# Mutating a minibinder against a four helix bundle protein

The target is a four helix bundle protein from the Terrabacteria group: MQAPFEALDVWQLSHALALQLFQVTKQFPREERFGLVSQLRRAALAIPSNIAEGNARGSPREYMQFCVVARGSLAEVRYLLRVSRDLGFLEGRVYERLVKDYDRVGKMLHYLMMSIKEGRAK

The starting binder has 82 residues: SKEEKIKELEKEFDKVWDETKKKVLGDLDSEEIEEGKKEAKEEFGGFMEDAVDNGLSKKIVVFFMKVFVKSELEDLAEELLK

This is the structural model for those sequences.
Amino acid sequence: MQAPFEALDVWQLSHALALQLFQVTKQFPREERFGLVSQLRRAALAIPSNIAEGNARGSPREYMQFCVVARGSLAEVRYLLRVSRDLGFLEGRVYERLVKDYDRVGKMLHYLMMSIKEGRAK
Amino acid sequence: SKEEKIKELEKEFDKVWDETKKKVLGDLDSEEIEEGKKEAKEEFGGFMEDAVDNGLSKKIVVFFMKVFVKSELEDLAEELLK
């Protein structure tokens, strides 16, 4: 049986994107393994993990708190993707695709947070 | 405490690694596998610290730990078995 958070579209997309970032960052310079690569992977994982934790808590106040953390991690991912492109580690088309997908995560997360605030999220 | 929670998660990492390694690589032992474990544990350690700071439950951390460890060991297996 799947955990309840696995049914959330925002969780599914952010989880899939985190896995994509693991693959994409394999081509980054080896000296970045414990610097940029580690920071980017960590921020990407924080998005679905905080959404999952908030969902599992069942309290709207706690759910919102974890969503706020996820939103901060999303901002960090977008910044680190920009750094990756500007340093030449990430090809421009791949960068644009990833940012577009993370913008979708941002919209979904915003909608989820509004739903929690209005007492409709489950 | 944070230090106690991190120690518990590090024990869980070792357990998850050993169990997954047996499935992916069997009884193979090498310096590459030991170095890979050390590097993976260091990389995941940052996530563990953030998770404790943010109050993530052990259950959620272990879920992502299993995903991460499997990915790392499958990559290592590809390298070693070429």

The site is mostly helical. Binder helix 2 presents acidic side chains to target Arg33, Arg41 and Arg42, and the following loop meets target Glu53 and Arg57. Binder helix 3 lays hydrophobic side chains against target Phe5, Trp11, Phe22 and Pro48. All structures and effects described here are a structural model's predictions, plausible but untested by experiment.

Each mutant is compared with the parent sequence, the best design up to that point.

(1) When introduced into this binder, Glu43Leu has no real effect on predicted binding. This helix 2 position trades salt bridges with target Arg33 and Arg41 for packing against Arg33 and Phe34. The nonpolar contact may offset the lost charge pairing. The parent sequence keeps Glu43.

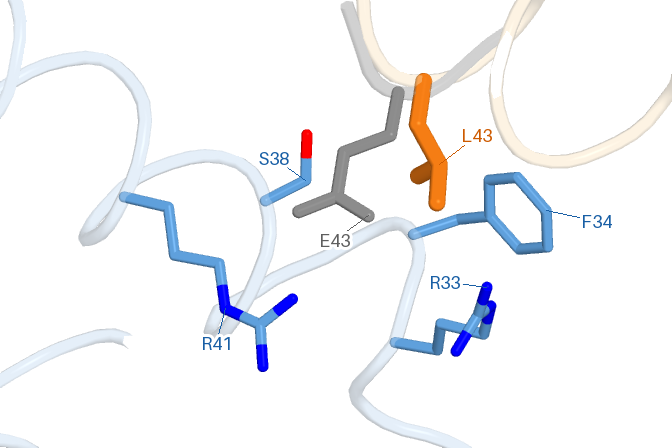
Glu43Leu, with the old side chain in gray, the new one in orange, and target Arg33, Phe34, Ser38 and Arg41 in blue. Only one of the repeated predictions is pictured each time, with dashes for its possible hydrogen bonds; some don't hold up in repeat predictions, and the text doesn't count them.

(2) When Glu43Ala is applied, binding should persist essentially unchanged. Alanine gives up the same salt bridges and only grazes target Ser38, which suggests that those bridges bring little net benefit. The mutation is not kept.

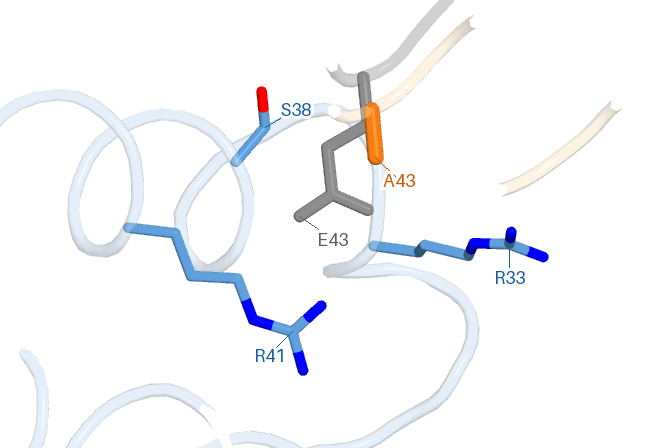
Glu43Ala beside target Arg33, Ser38 and Arg41.

(3) The predicted outcome of Phe63Ala is a large loss of binding. In the parent sequence, this helix 3 ring rests against target Trp11. Without it the binder cannot be placed reliably, so the new contacts are unknown, but the aromatic packing probably serves as an anchor.

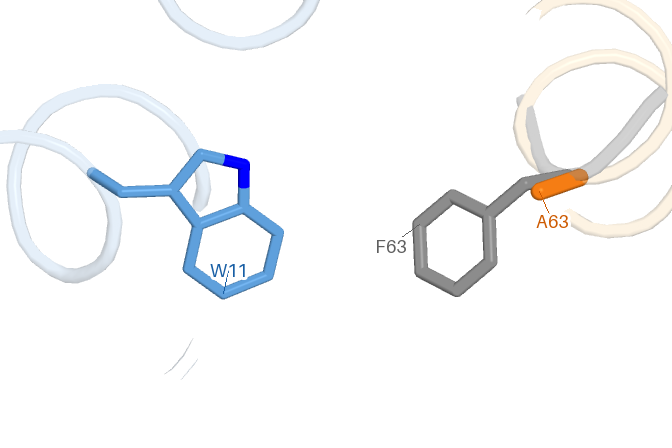
Phe63Ala, overlaid on the pose of the parent sequence, near target Trp11.

(4) The Glu72Asp mutant is expected to bind no differently. Glu72, on helix 3, forms salt bridges with target Arg33 and Arg41, whereas the shorter aspartate scarcely reaches Arg33. These charge pairs also seem dispensable, though Glu72 stays.

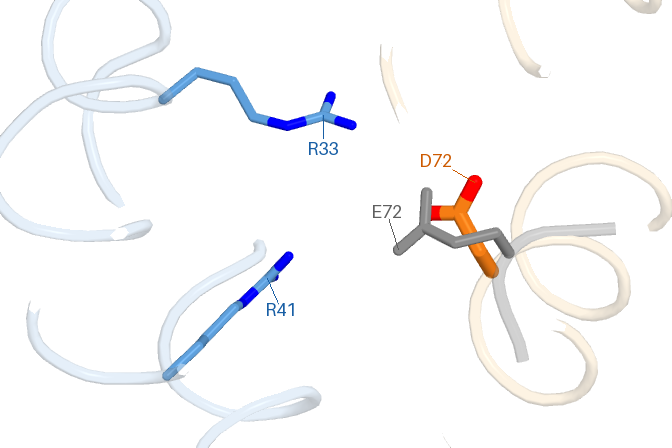
Glu72Asp beside target Arg33 and Arg41.

(5) In this binder, Ser57Asn is predicted to impair binding severely. The loop serine hydrogen-bonds to target Glu53 through both backbone and side chain. The mutant has no dependable modelled placement, perhaps because the larger amide cannot preserve that close geometry.

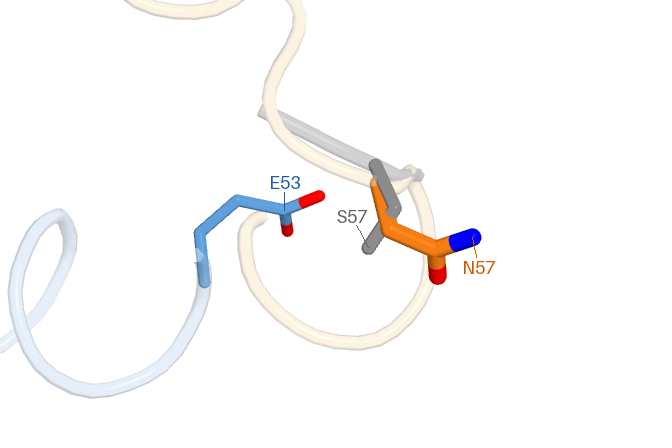
Ser57Asn beside target Glu53.

(6) When Phe68Ile is applied, contact with the target should strengthen. On helix 3, isoleucine retains the ring's contact with target Phe22 and adds Leu45. A branched aliphatic side chain appears to fit this hydrophobic patch better. This mutant becomes the parent sequence.

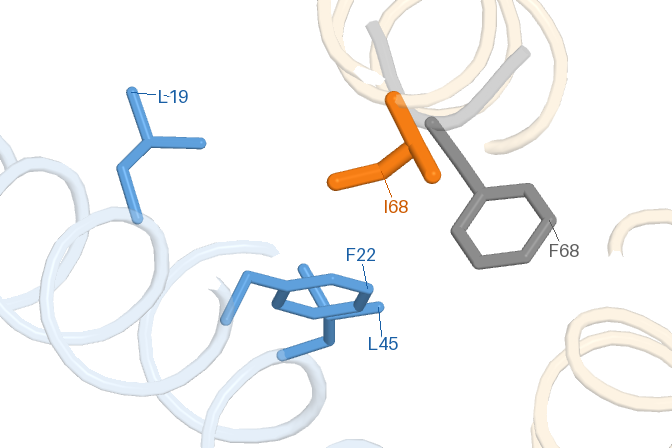
Phe68Ile among target Leu19, Phe22 and Leu45.

(7) The computed outcome of Glu43Met with Leu56Lys is a gain in binding. Met43 replaces salt bridges with packing along target Arg33, Val37, Ser38 and Arg41. In the loop, Lys56 still lies against target Ser49 and Glu53, exchanges Phe66 for Asn50, and adds a hydrogen bond to Ser49. Either mutation could be responsible, and both are carried forward.

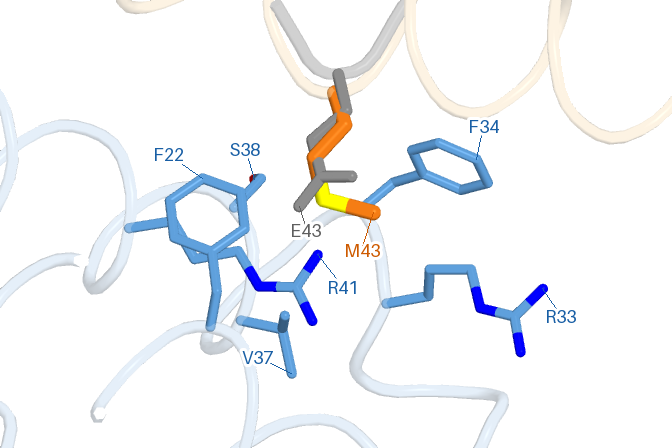
Glu43Met among target Arg33, Phe34, Val37, Ser38 and Arg41.

(8) The Ile68Asp mutant is modelled to bind worse. Aspartate still touches target Phe22 but loses Leu45. Placing a carboxylate on this nonpolar patch probably costs it favorable interactions with water, so Ile68 stays.

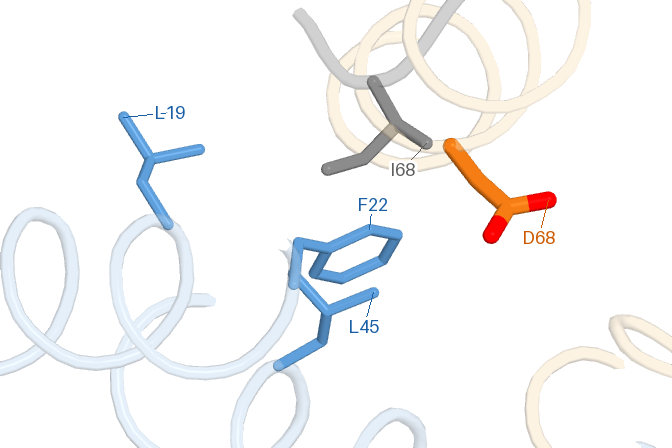
Ile68Asp among target Leu19, Phe22 and Leu45.

(9) When introduced together, Glu42Met, Met43Ala and Phe47Met greatly impair predicted binding. Along helix 2, Met42 maintains contact with target Phe34, Ala43 makes no lasting contact, and Met47 holds target Leu45 but loses Ser49. Reduced packing is a plausible cause, although the effect cannot be assigned to one mutation.

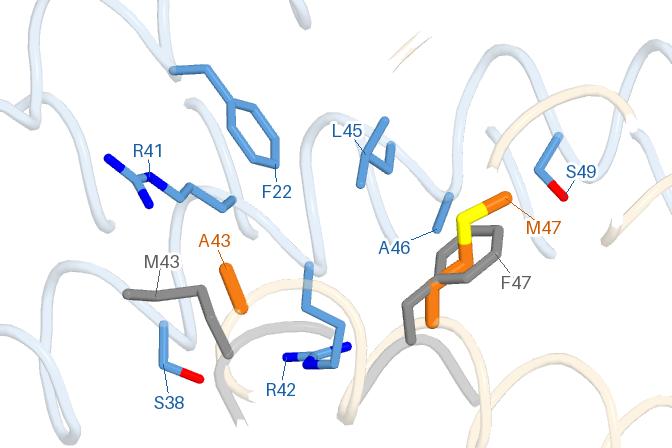
Met43Ala and Phe47Met near target Ser38, Arg41, Leu45 and Ser49.

(10) When Glu42Ile is applied, binding should remain much the same. Isoleucine leans on target Phe34 just as glutamate does, so a more hydrophobic side chain seems to offer little here. The parent sequence is unchanged.

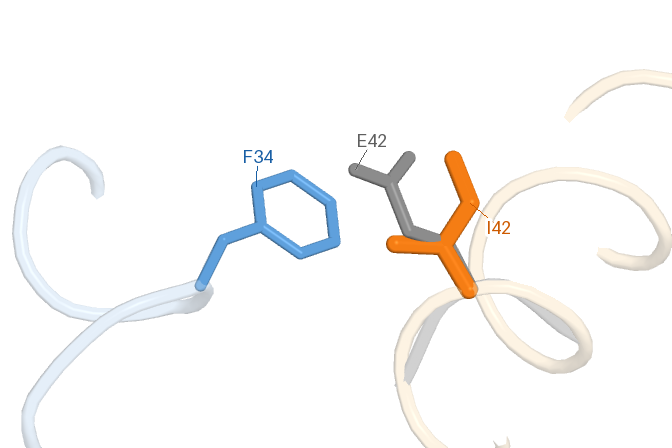
Glu42Ile beside target Phe34.

(11) The expected outcome of Glu42Asp with Lys56Gln is a large loss of binding. The shorter Asp42 hardly reaches target Phe34. Gln56 hydrogen-bonds to target Ser49 but no longer contacts Asn50. Binder Met43 and Ile60 also lose packing with target Arg33 and Ser49, respectively. The effects of the mutations cannot be separated.

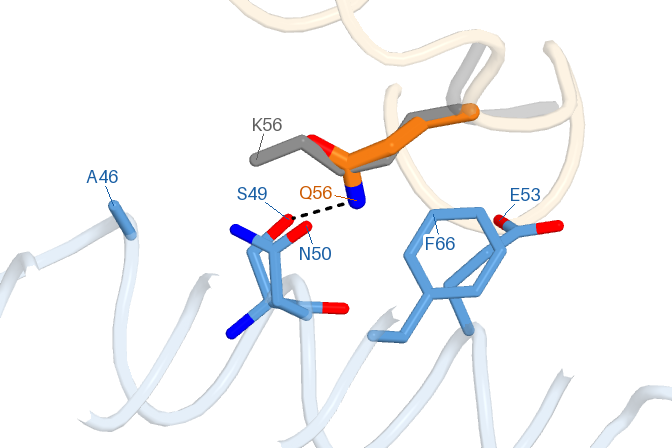
Lys56Gln near target Ser49, Asn50, Glu53 and Phe66.

(12) The Glu42Lys mutant is predicted to bind better. Both side chains rest on target Phe34, so the contacts do not explain the gain. Lys42 joins the parent sequence.

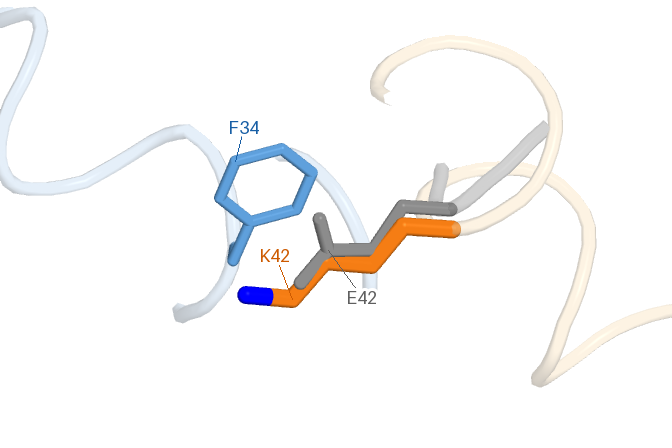
Glu42Lys beside target Phe34.

(13) Introduced together, Lys42Glu, Phe64Met and Ile68Tyr sharply impair modelled binding. The first undoes the previous mutation. On helix 3, Met64 keeps target Ser49 but loses the ring's contacts with Trp11 and Pro48, while Tyr68 keeps target Phe22 but loses Leu45. Each may contribute, and none is retained.

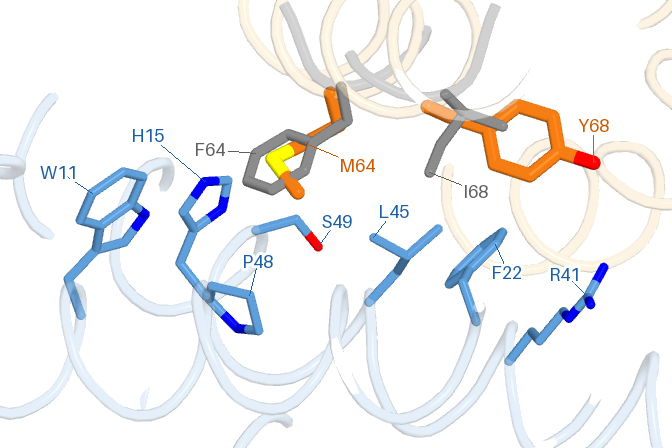
Phe64Met and Ile68Tyr near target Trp11, Phe22, Leu45, Pro48 and Ser49.

(14) When Met43Trp, Asn54Phe and Lys56Thr are applied, contact with the target should weaken greatly. Bulky Trp43 leaves target Arg33, Phe34 and Ser38 for Phe22 and Leu45. Phe54, on helix 2, settles against target Val69, which asparagine only brushes. Thr56 retains target Glu53 but loses Ser49 and Asn50. The new packing apparently fails to make up for what is lost.

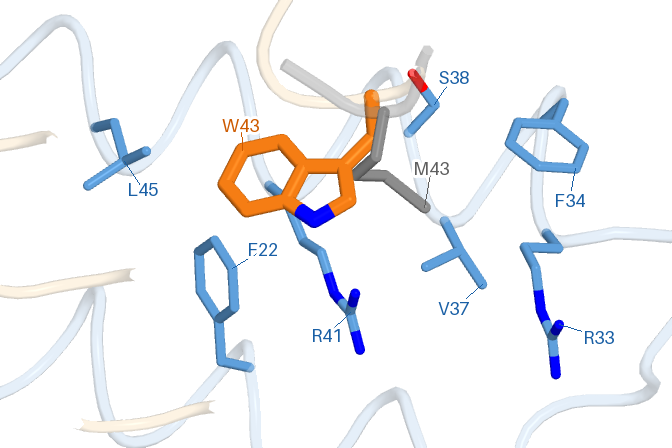
Met43Trp among target Phe22, Arg33, Phe34, Ser38 and Leu45.

(15) The predicted outcome of Glu19Lys, Ala51Ser and Ser71Asn is a gain in binding. Binder positions 19 (helix 1) and 51 (helix 2) have no consistent target contact before or after. On helix 3, Asn71 skims target Leu19 as well as Gln23, which serine also grazes. Binder Lys56 shifts its hydrogen bond from target Ser49 to Asn50. These small changes leave the gain unexplained, and all three mutations are carried forward.

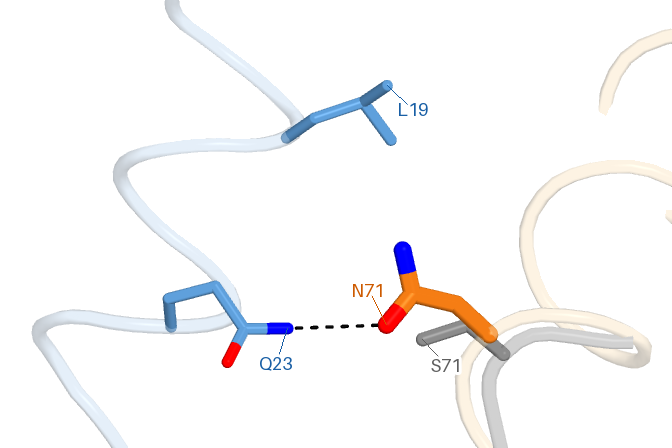
Ser71Asn beside target Leu19 and Gln23.

(16) The Glu39Lys mutant is expected to bind worse. Glu39, on helix 2, forms salt bridges with target Arg30 and Arg33. Lysine preserves the packing against target Phe34 but brings a positive charge close to Arg33, probably turning attraction into repulsion.

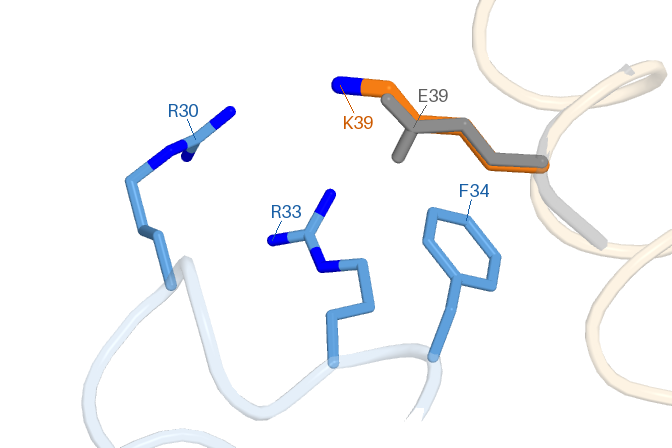
Glu39Lys beside target Arg30, Arg33 and Phe34.

(17) When introduced into this binder, Lys42Gln has little effect on computed binding. Neutral glutamine contacts target Phe34 as lysine does, suggesting that a positive charge is not required here. The parent sequence keeps Lys42.

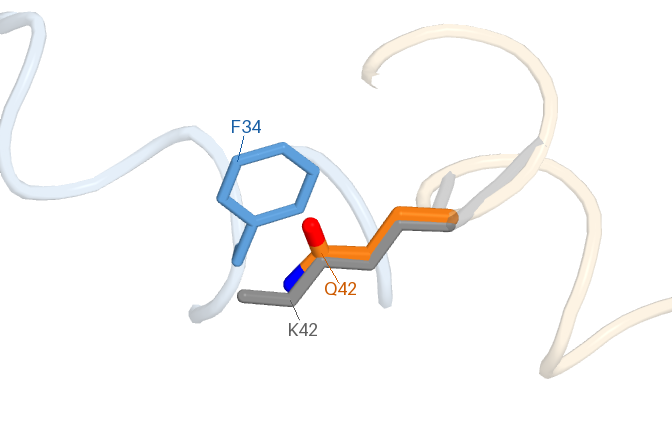
Lys42Gln beside target Phe34.

(18) When Ile60Tyr is applied, contact with the target should weaken markedly. Ile60, on helix 3, nestles among target Phe5, Ser49, Ala52 and Glu53. Tyrosine reaches target Ala56 but loses Ser49 and Ala52, probably because its ring is too large for that space. Ile60 stays.

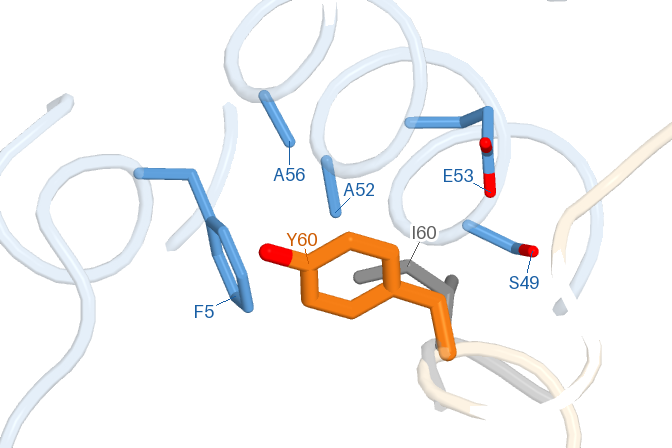
Ile60Tyr among target Phe5, Ser49, Ala52, Glu53 and Ala56.

The best design overall is mutant 15: SKEEKIKELEKEFDKVWDKTKKKVLGDLDSEEIEEGKKEAKKMFGGFMEDSVDNGKSKKIVVFFMKVIVKNELEDLAEELLK

It carries Glu19Lys, Glu42Lys, Glu43Met, Ala51Ser, Leu56Lys, Phe68Ile and Ser71Asn. Its interface is modelled with confidence, and it is predicted to bind far better than the starting binder.

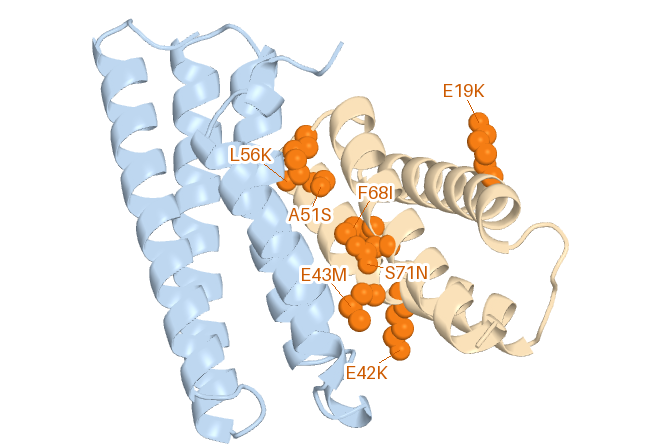
The final complex, with the target in pale blue, the binder in pale orange and the mutated side chains as orange spheres.

Against this target, the predictions favor a closely fitted hydrophobic face on binder helix 3: compact Ile60 against target Ala52, aromatic Phe63 against target Trp11, and branched Ile68 against target Phe22 and Leu45. They also favor small, polar Ser57 for hydrogen bonding to target Glu53, and acidic Glu39 beside target Arg30 and Arg33. Binder Met43, Phe47, Lys56 and Phe64 look useful, though their support comes only from combined mutations. Binder position 42 does about equally well with lysine or glutamine, and the original salt bridges from positions 43 and 72 appear optional. The predictions argue against a bulky ring at binder position 60, removal of the ring at 63, asparagine at 57, a carboxylate at 68 and a positive charge at 39.